Q: What is the starting design, and how does it sit on its target?

A: It is a nanobody against a cyclase from a Rhodospirillaceae bacterium. Every structure and change in binding here is computed from predicted interfaces, not measured.

Q: The target sequence is: MDVHVIVKLKSSYQDWHNLFLKDADNRSNICDESRTLVGQVNESTAVITLFEVNKAAMEGMMTDPEFKRMTADYVDEHIVYSLTPL

The starting nanobody is: QVQLVESGGGLVQAGDSLRVSCAGSGFEFEGYAMGWFRQAPGKEREFVASIQTNGKTKYADSVRGRFTISRDNAESMMYLQMNSLKPEDTAVYYCAAGLYGGYRALIPRGYKYWGQGTQVTVSS

The predicted pose of the binder on its target:
Amino acid sequence: MDVHVIVKLKSSYQDWHNLFLKDADNRSNICDESRTLVGQVNESTAVITLFEVNKAAMEGMMTDPEFKRMTADYVDEHIVYSLTPL
Amino acid sequence: QVQLVESGGGLVQAGDSLRVSCAGSGFEFEGYAMGWFRQAPGKEREFVASIQTNGKTKYADSVRGRFTISRDNAESMMYLQMNSLKPEDTAVYYCAAGLYGGYRALIPRGYKYWGQGTQVTVSS
């Protein structure tokens, strides 16, 4: 499945984006990272589109205490939507 | 309760083949990257092979071309086919499950669950 994420930031976009890029290779278990899209909406909001997402893997990562600790200083909230092509 | 149980270890001669298996239970197997690690006496646990949720594989250089990792998500099984075995392949082989790909799939710290291991001994 494909997924869109709205990221509400605690940090600057640049600091969060550096964290996001650093972890790109590790996301390869969750999705087709070669297709990942990321963008800045404004100073407090980023967006991500992930493609070919494994639902069980994504749910496991989002609830993992290590993931929560790693992102705690950067992210207030991840708001996740599934996507269906028109 | 999460369990990973290895089986299929044993004593073989150099040049032989052996297949070890890992049965997973108590978690959603299909959402985990799976890996094989091995540990010889007096050495640190080292990476052997990994297989991601999408079937993509990685191998240590020392086993590339001789070992094949595979998975069967329907049966919650992972396998390691070991061909052309050498005495230096002698070790306890551990099954592991983790949430991440990439470089984290190459190191023990990247894995959340571990089996107790199966002994593989290769004599000359």

Which parts meet?

A: Numbering runs sequentially along each chain. The nanobody's CDR2 and CDR3 hydrogen-bond to a target helix carrying Asp25, Asn26, Ser28 and Asn29. CDR3 also reaches the target's Gly60, Met61 and Asp64, while CDR1 lies by its Asn54 and Ala56. Mutations are always in the nanobody, and their contact partners belong to the target. Each round is compared with the template, the best design so far.

Q: The first round makes M34L in CDR1, with L99F and Y103I in CDR3. What happens?

A: Met34 has no steady contact. Leu99 rests on Gly60 and Asp64, its backbone bonding to Asn29, and Tyr103 lies on Asn26, its backbone bonding to Asp25. The variant ranks far worse. Phe99 trades Asp64 for Met61, Ile103 only grazes Asn26, and backbone bonds from positions 30, 103 and 104 disappear, suggesting the loops have shifted.

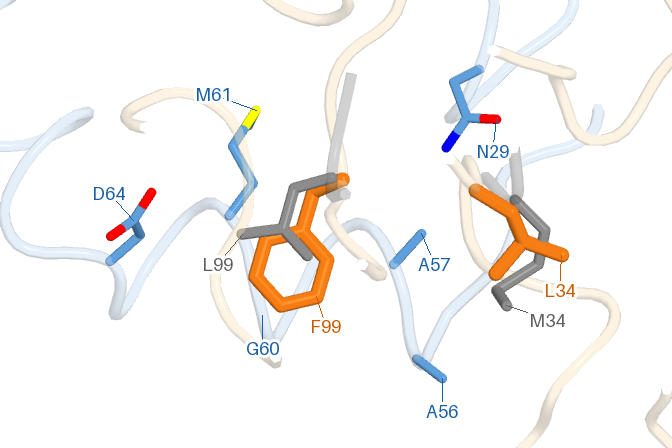
L99F and M34L near target Asn29, Gly60 and Met61, with old side chains gray, new ones orange and target residues blue. Each close-up shows one of several predicted models, with close polar atoms joined by dashes; the text follows the consensus of the predictions, so the two can differ.

Q: What about E30L, A33S, G98L and Y103L?

A: Glu30's backbone bonds to the target's Asn54, Ala33 and Gly98 graze Asn29, and Tyr103 meets Asp25 and Asn26. This ranks far worse, with no reliable binding pose. Leucine may crowd position 98, but no mutation is isolated.

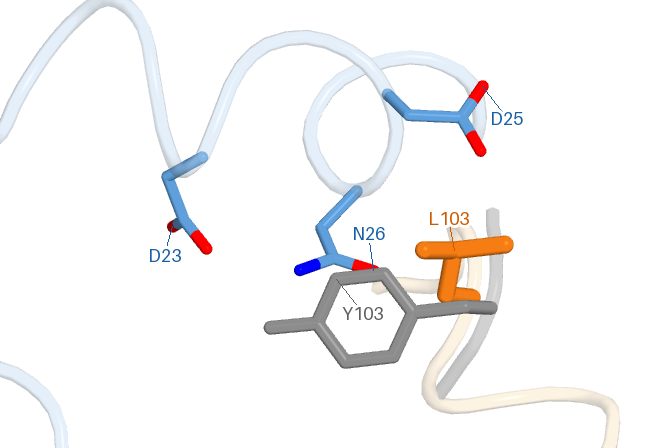
Y103L, laid onto the template's pose, near target Asp25 and Asn26.

Q: And T53Y, G102H and K112H?

A: Thr53 in CDR2 hydrogen-bonds to Asn29 and touches the target's Asn54. Gly102 pairs backbones with Asp25, and Lys112 forms a salt bridge with Asp64. The result ranks far worse and cannot be placed confidently. Bulky rings may not fit where small residues bring the backbones together.

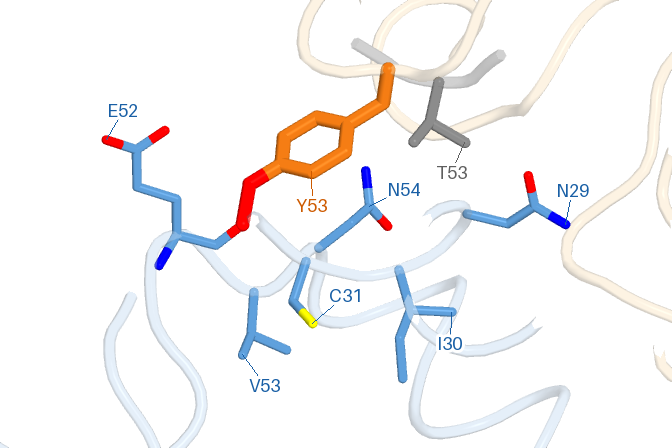
T53Y near target Asn29, Cys31 and Asn54.

Q: What does E28R do in CDR1?

A: Glu28 rests on Ala56. The mutant ranks better and becomes the template. Arg28 keeps that contact and forms a salt bridge with Glu59, while the nanobody's Glu30 also settles against Ala56. Reversing the charge probably turns repulsion into attraction.

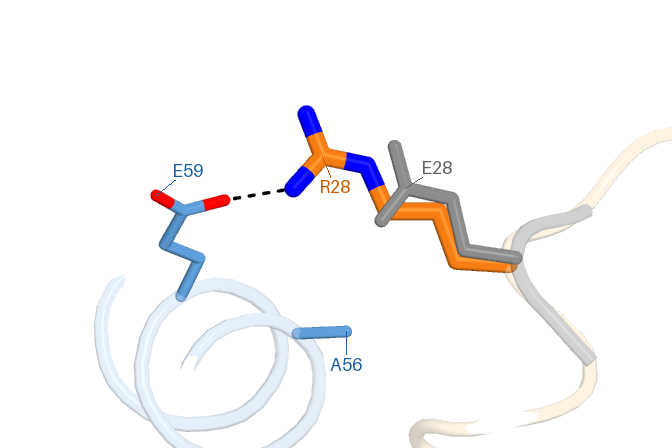
E28R beside target Ala56 and Glu59.

Q: How do R28T, L99V, Y100F and Y103S fare?

A: Arg28 holds Glu59, Leu99 covers Gly60 and Asp64, Tyr100 lies on Asn26 and Met61, and Tyr103's backbone bonds to Asp25. Together the mutations rank worse. Val99 adds Met61, Phe100 adds Glu66, Ser103 keeps the backbone bond, and Arg104 pairs with Glu66. Losing the salt bridges to Glu59 and Asp64 may outweigh those gains.

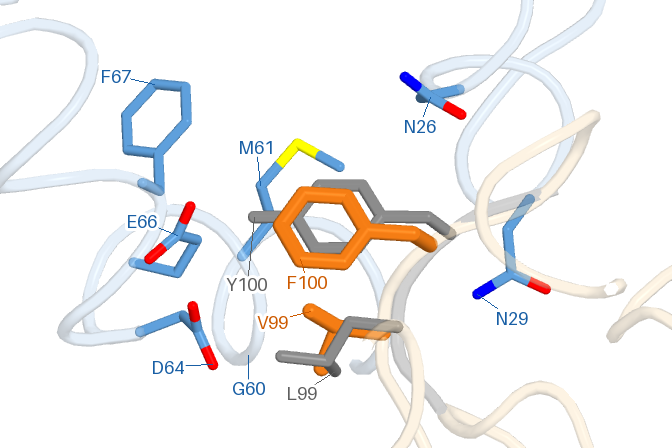
Y100F and L99V near target Met61, Asp64 and Glu66.

Q: And L99V alone?

A: Leu99 sits against Gly60 and Asp64 and bonds to Asn29. Valine ranks worse. It keeps those contacts and adds Met61, though Glu30 leaves Ala56. The contacts don't clearly explain the drop.

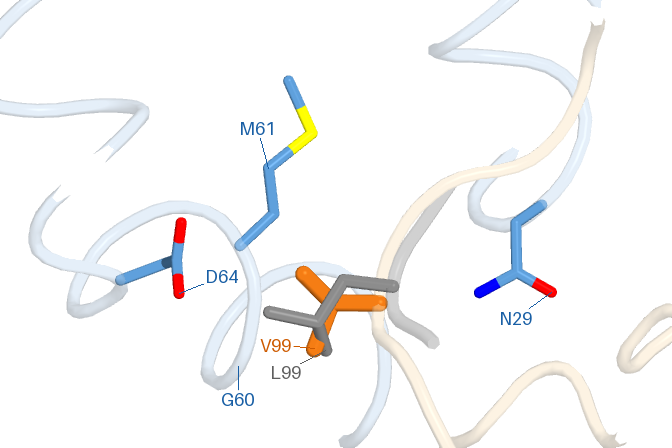
L99V near target Gly60, Met61 and Asp64.

Q: What follows from N54R in CDR2, plus L99V, Y100F and G110L?

A: The nanobody's Asn54 only brushes Ser28, and Gly110 has no steady partner. Leu99 touches Asn29, Gly60 and Asp64, and Tyr100 touches Asn26 and Met61. This combination ranks better and is the new template.

Arg54 bonds to the backbones of Cys31 and Glu52, lies against Asp32 and forms a salt bridge with Glu52. Phe100 spreads over Met61, Asp64, Glu66 and Phe67, Leu110 meets Glu66, and the nanobody's Lys56 pairs with Asp25. Val99 lacks the Asn29 bond, and Arg28 loses its salt bridge. Arginine plausibly suits this acidic target loop, but the credit cannot be divided.

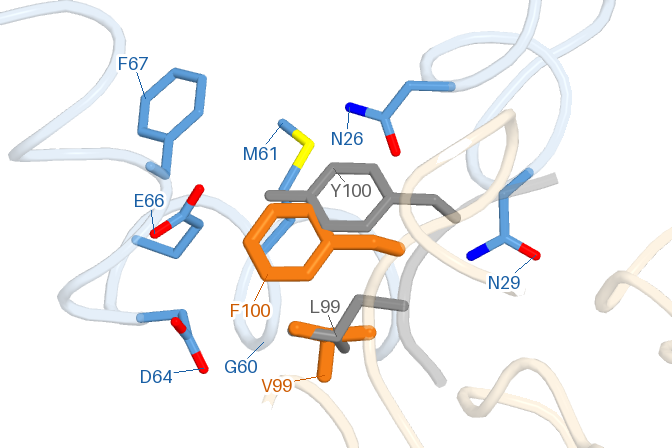
Y100F and L99V near target Met61, Glu66 and Phe67.

Q: What about R104Y in CDR3?

A: Arg104 forms salt bridges with Asp23 and Glu66 and touches Met70. The mutant ranks about the same, so the template stays. Tyr104 lies on Asn26 and Met70, and Phe100 also reaches Met70. Extra packing seems to offset the lost charge pairs.

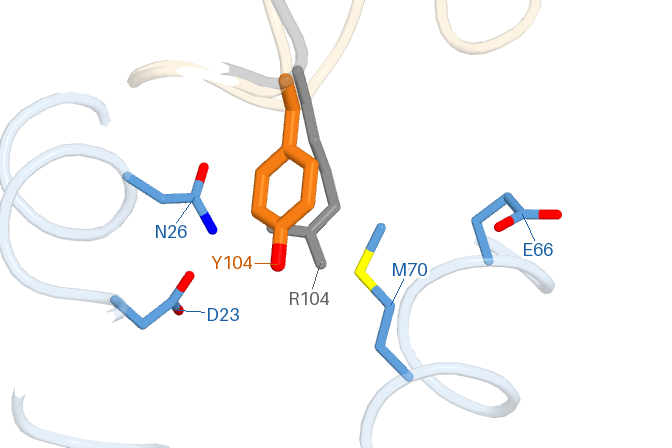
R104Y near target Asp23, Asn26, Glu66 and Met70.

Q: And E30R?

A: Glu30 contacts the target's Asn54 through its backbone. Arginine ranks far worse, leaving the pose uncertain. That backbone bond doesn't explain why, but an acidic target evidently doesn't favor positive charge everywhere.

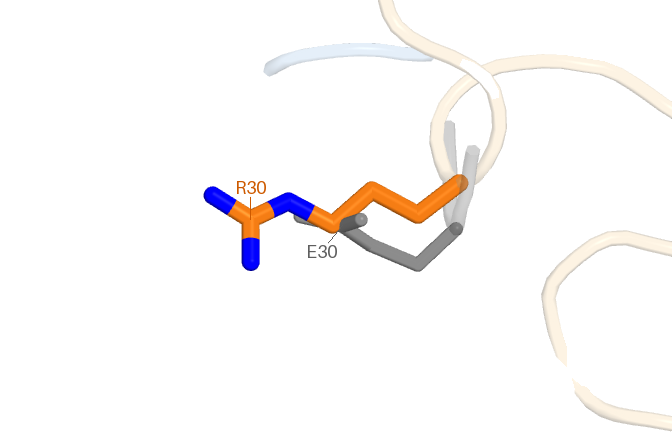
E30R, with no target residue close enough to be drawn.

Q: How does the round with R28N, Q52L and F100Y go?

A: Arg28 rests on Ala56, Gln52 hydrogen-bonds to Asp25, Ser28 and Asn29, and Phe100 covers the patch from Met61 to Phe67. It ranks far worse. Asn28 keeps Ala56, and Tyr100 bonds to Asp64 and Phe67's backbone. Leu52 only packs, since its side chain cannot hydrogen-bond, which is a plausible cost. The Lys58–Asp25 and Arg104–Glu66 salt bridges and Arg54's bond to Cys31 also go.

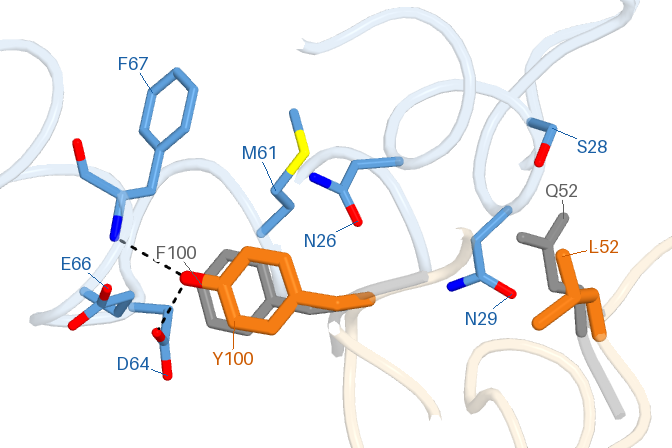
F100Y and Q52L near target Ser28, Asn29, Asp64 and Phe67.

Q: What of V99L, F100L, G101K and R109S, all in CDR3?

A: Val99 and Phe100 share the surface around Met61, Gly101's backbone bonds to Asn26, and Arg109 skims Glu66. The design ranks far worse, without a dependable pose. Losing the aromatic ring or crowding the glycine's place could each contribute.

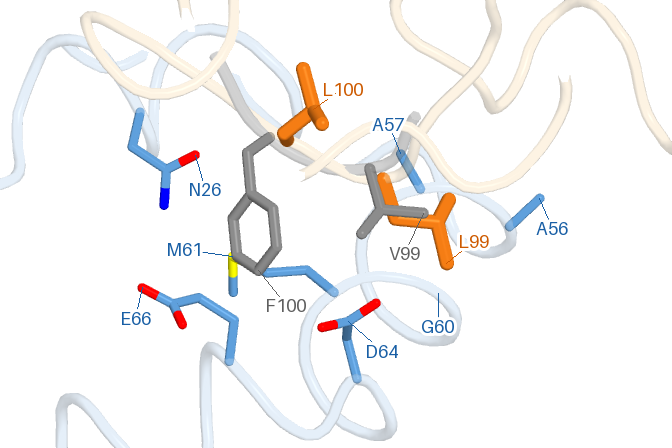
F100L and V99L, laid onto the template's pose, near target Gly60, Met61 and Asp64.

Q: And V99I, F100Y, G101S and K112L?

A: The first three positions hold the Met61 patch and Asn26, and Lys112 pairs with Asp64. These rank far worse too, and no clear pose emerges. Even serine may be too large at 101, although leucine also removes a charge that complements Asp64.

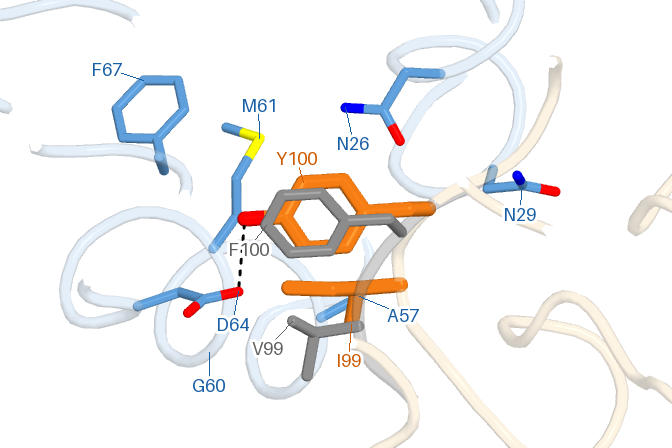
F100Y and V99I near target Met61, Asp64 and Phe67.

Q: What happens with R28K, R54N, G101R and R104I?

A: Arg28 touches Ala56, Arg54 grips the Cys31 and Glu52 loops, Gly101 bonds to Asn26, and Arg104 meets Asp23, Glu66 and Met70. The set ranks far worse and has no trustworthy placement. Several polar anchors change at once, so the cause is unclear.

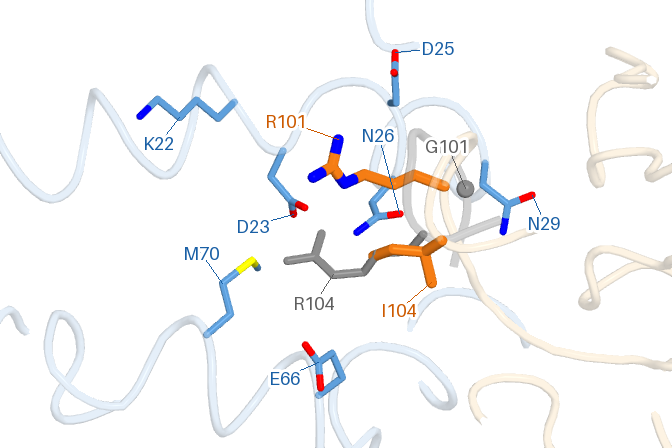
G101R and R104I near target Asp23, Asn26 and Met70.

Q: How about V99L, G102K and K112Y?

A: Val99 contacts Gly60, Met61 and Asp64, Gly102 grazes Asp25 and Asn26, and Lys112 pairs with Asp64. They rank far worse, with the pose unresolved. As in the third round, positions 102 and 112 change together, so either might matter.

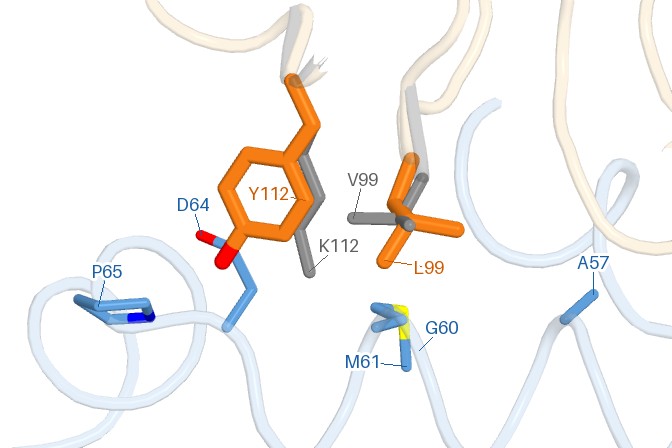
V99L and K112Y, laid onto the template's pose, near target Met61 and Asp64.

Q: What does G101P do by itself?

A: Gly101 offers a backbone hydrogen bond to Asn26. Proline ranks far worse, and no convincing pose remains. It lacks an amide hydrogen and stiffens the chain. Since lysine, serine and arginine here also accompany lost poses, the loop probably needs glycine's small size or flexibility.

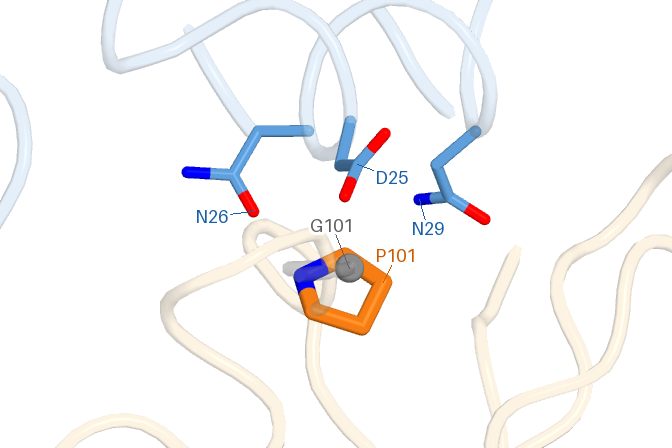
G101P near target Asp25, Asn26 and Asn29.

Q: And E30Y, A33V and R104Y?

A: Glu30's backbone bonds to the target's Asn54, Ala33 barely reaches Asn29, and Arg104 meets Asp23, Glu66 and Met70. The trio ranks better and becomes the template. Tyr30 keeps the bond and lies on Ala56, Val33 fits against Asn29, and Tyr104 covers Asn26 and Met70. Arg28 regains its Glu59 salt bridge and Thr53 adds a bond to Asn29, though Gln52 loses its bonds to the target backbone. R104Y alone changes little, so closer packing by CDR1 is the likelier source.

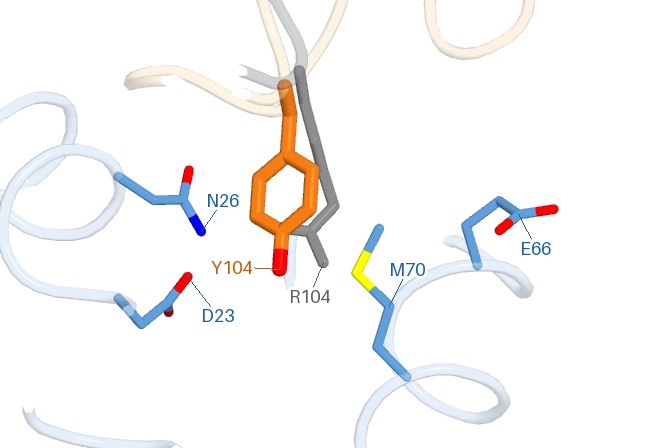
R104Y near target Asn26, Glu66 and Met70.

Q: What about F100L, G101R and Y103H?

A: Phe100 spans Met61, Asp64, Glu66, Phe67 and Met70, Gly101 bonds to Asn26, and Tyr103 skims Asp25. This ranks far worse and yields no credible pose. Replacing the glycine is again a suspect, as is shrinking the phenylalanine.

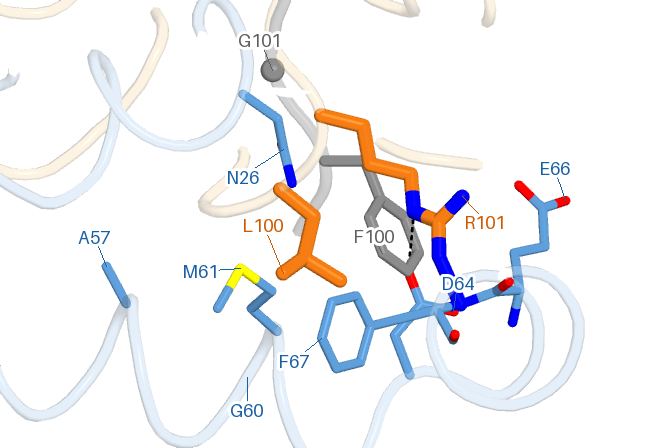
F100L and G101R near target Asn26, Met61 and Phe67.

Q: And R28E, R54N and V99L, which restore starting residues?

A: Arg28 pairs with Glu59, Arg54 engages Asn29, Cys31, Asp32 and Glu52, and Val99 touches Gly60, Met61 and Asp64. The reversal ranks far worse. Glu28 keeps only Ala56, the nanobody's Asn54 bonds just to Ser28's backbone, Leu99 loses Met61, and Val33 leaves Asn29. This fits a role for the arginines, without separating them from position 99.

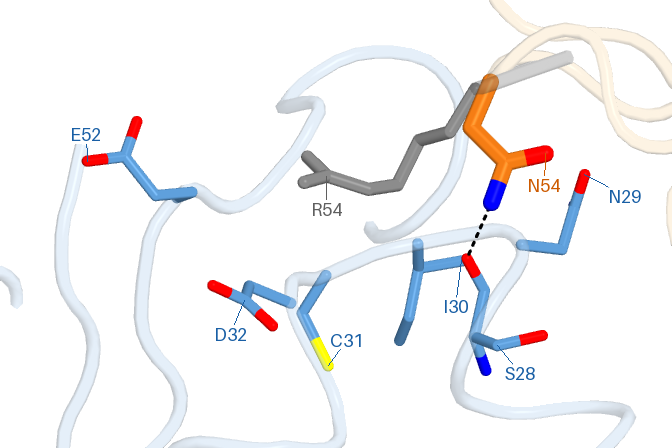
R54N near target Ser28, Cys31, Asp32 and Glu52.

Q: Which design is best overall?

A: The template from round sixteen, which ranks far better than the start and has a confidently predicted interface. It carries E28R, E30Y, A33V, N54R, L99V, Y100F, R104Y and G110L.

Its sequence is: QVQLVESGGGLVQAGDSLRVSCAGSGFRFYGYVMGWFRQAPGKEREFVASIQTRGKTKYADSVRGRFTISRDNAESMMYLQMNSLKPEDTAVYYCAAGVFGGYYALIPRLYKYWGQGTQVTVSS

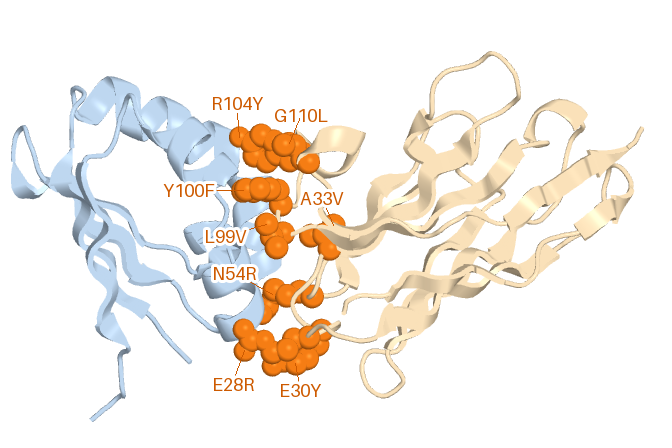
The final complex, target pale blue and nanobody pale orange, with side chains that differ from the start as orange spheres.

Q: What does this target want from a binder?

A: The predictions favor positive side chains placed at specific acidic sites: Arg28 by the target's Glu59, Arg54 by Asp32 and Glu52, Lys56 and Lys58 by Asp25, Arg109 by Glu66, and Lys112 by Asp64. Only Arg28's benefit is isolated.

They favor hydrogen bonds to the target's Asn26, Ser28 and Asn29, supplied by Gly101, Gln52 and Thr53. Around these, hydrophobic or aromatic side chains do the packing: Tyr30 on Ala56, Val33 on Asn29, Val99 and Phe100 over the Met61 patch, and Leu110 on Glu66. Valine at 99 is favored only in combination, and position 104 accepts arginine or tyrosine.

They disfavor arginine at 30 and proline at 101. Other replacements of Gly101, Gly102, Gln52, Thr53 or Lys112 are also best avoided, though that evidence comes from combined mutations.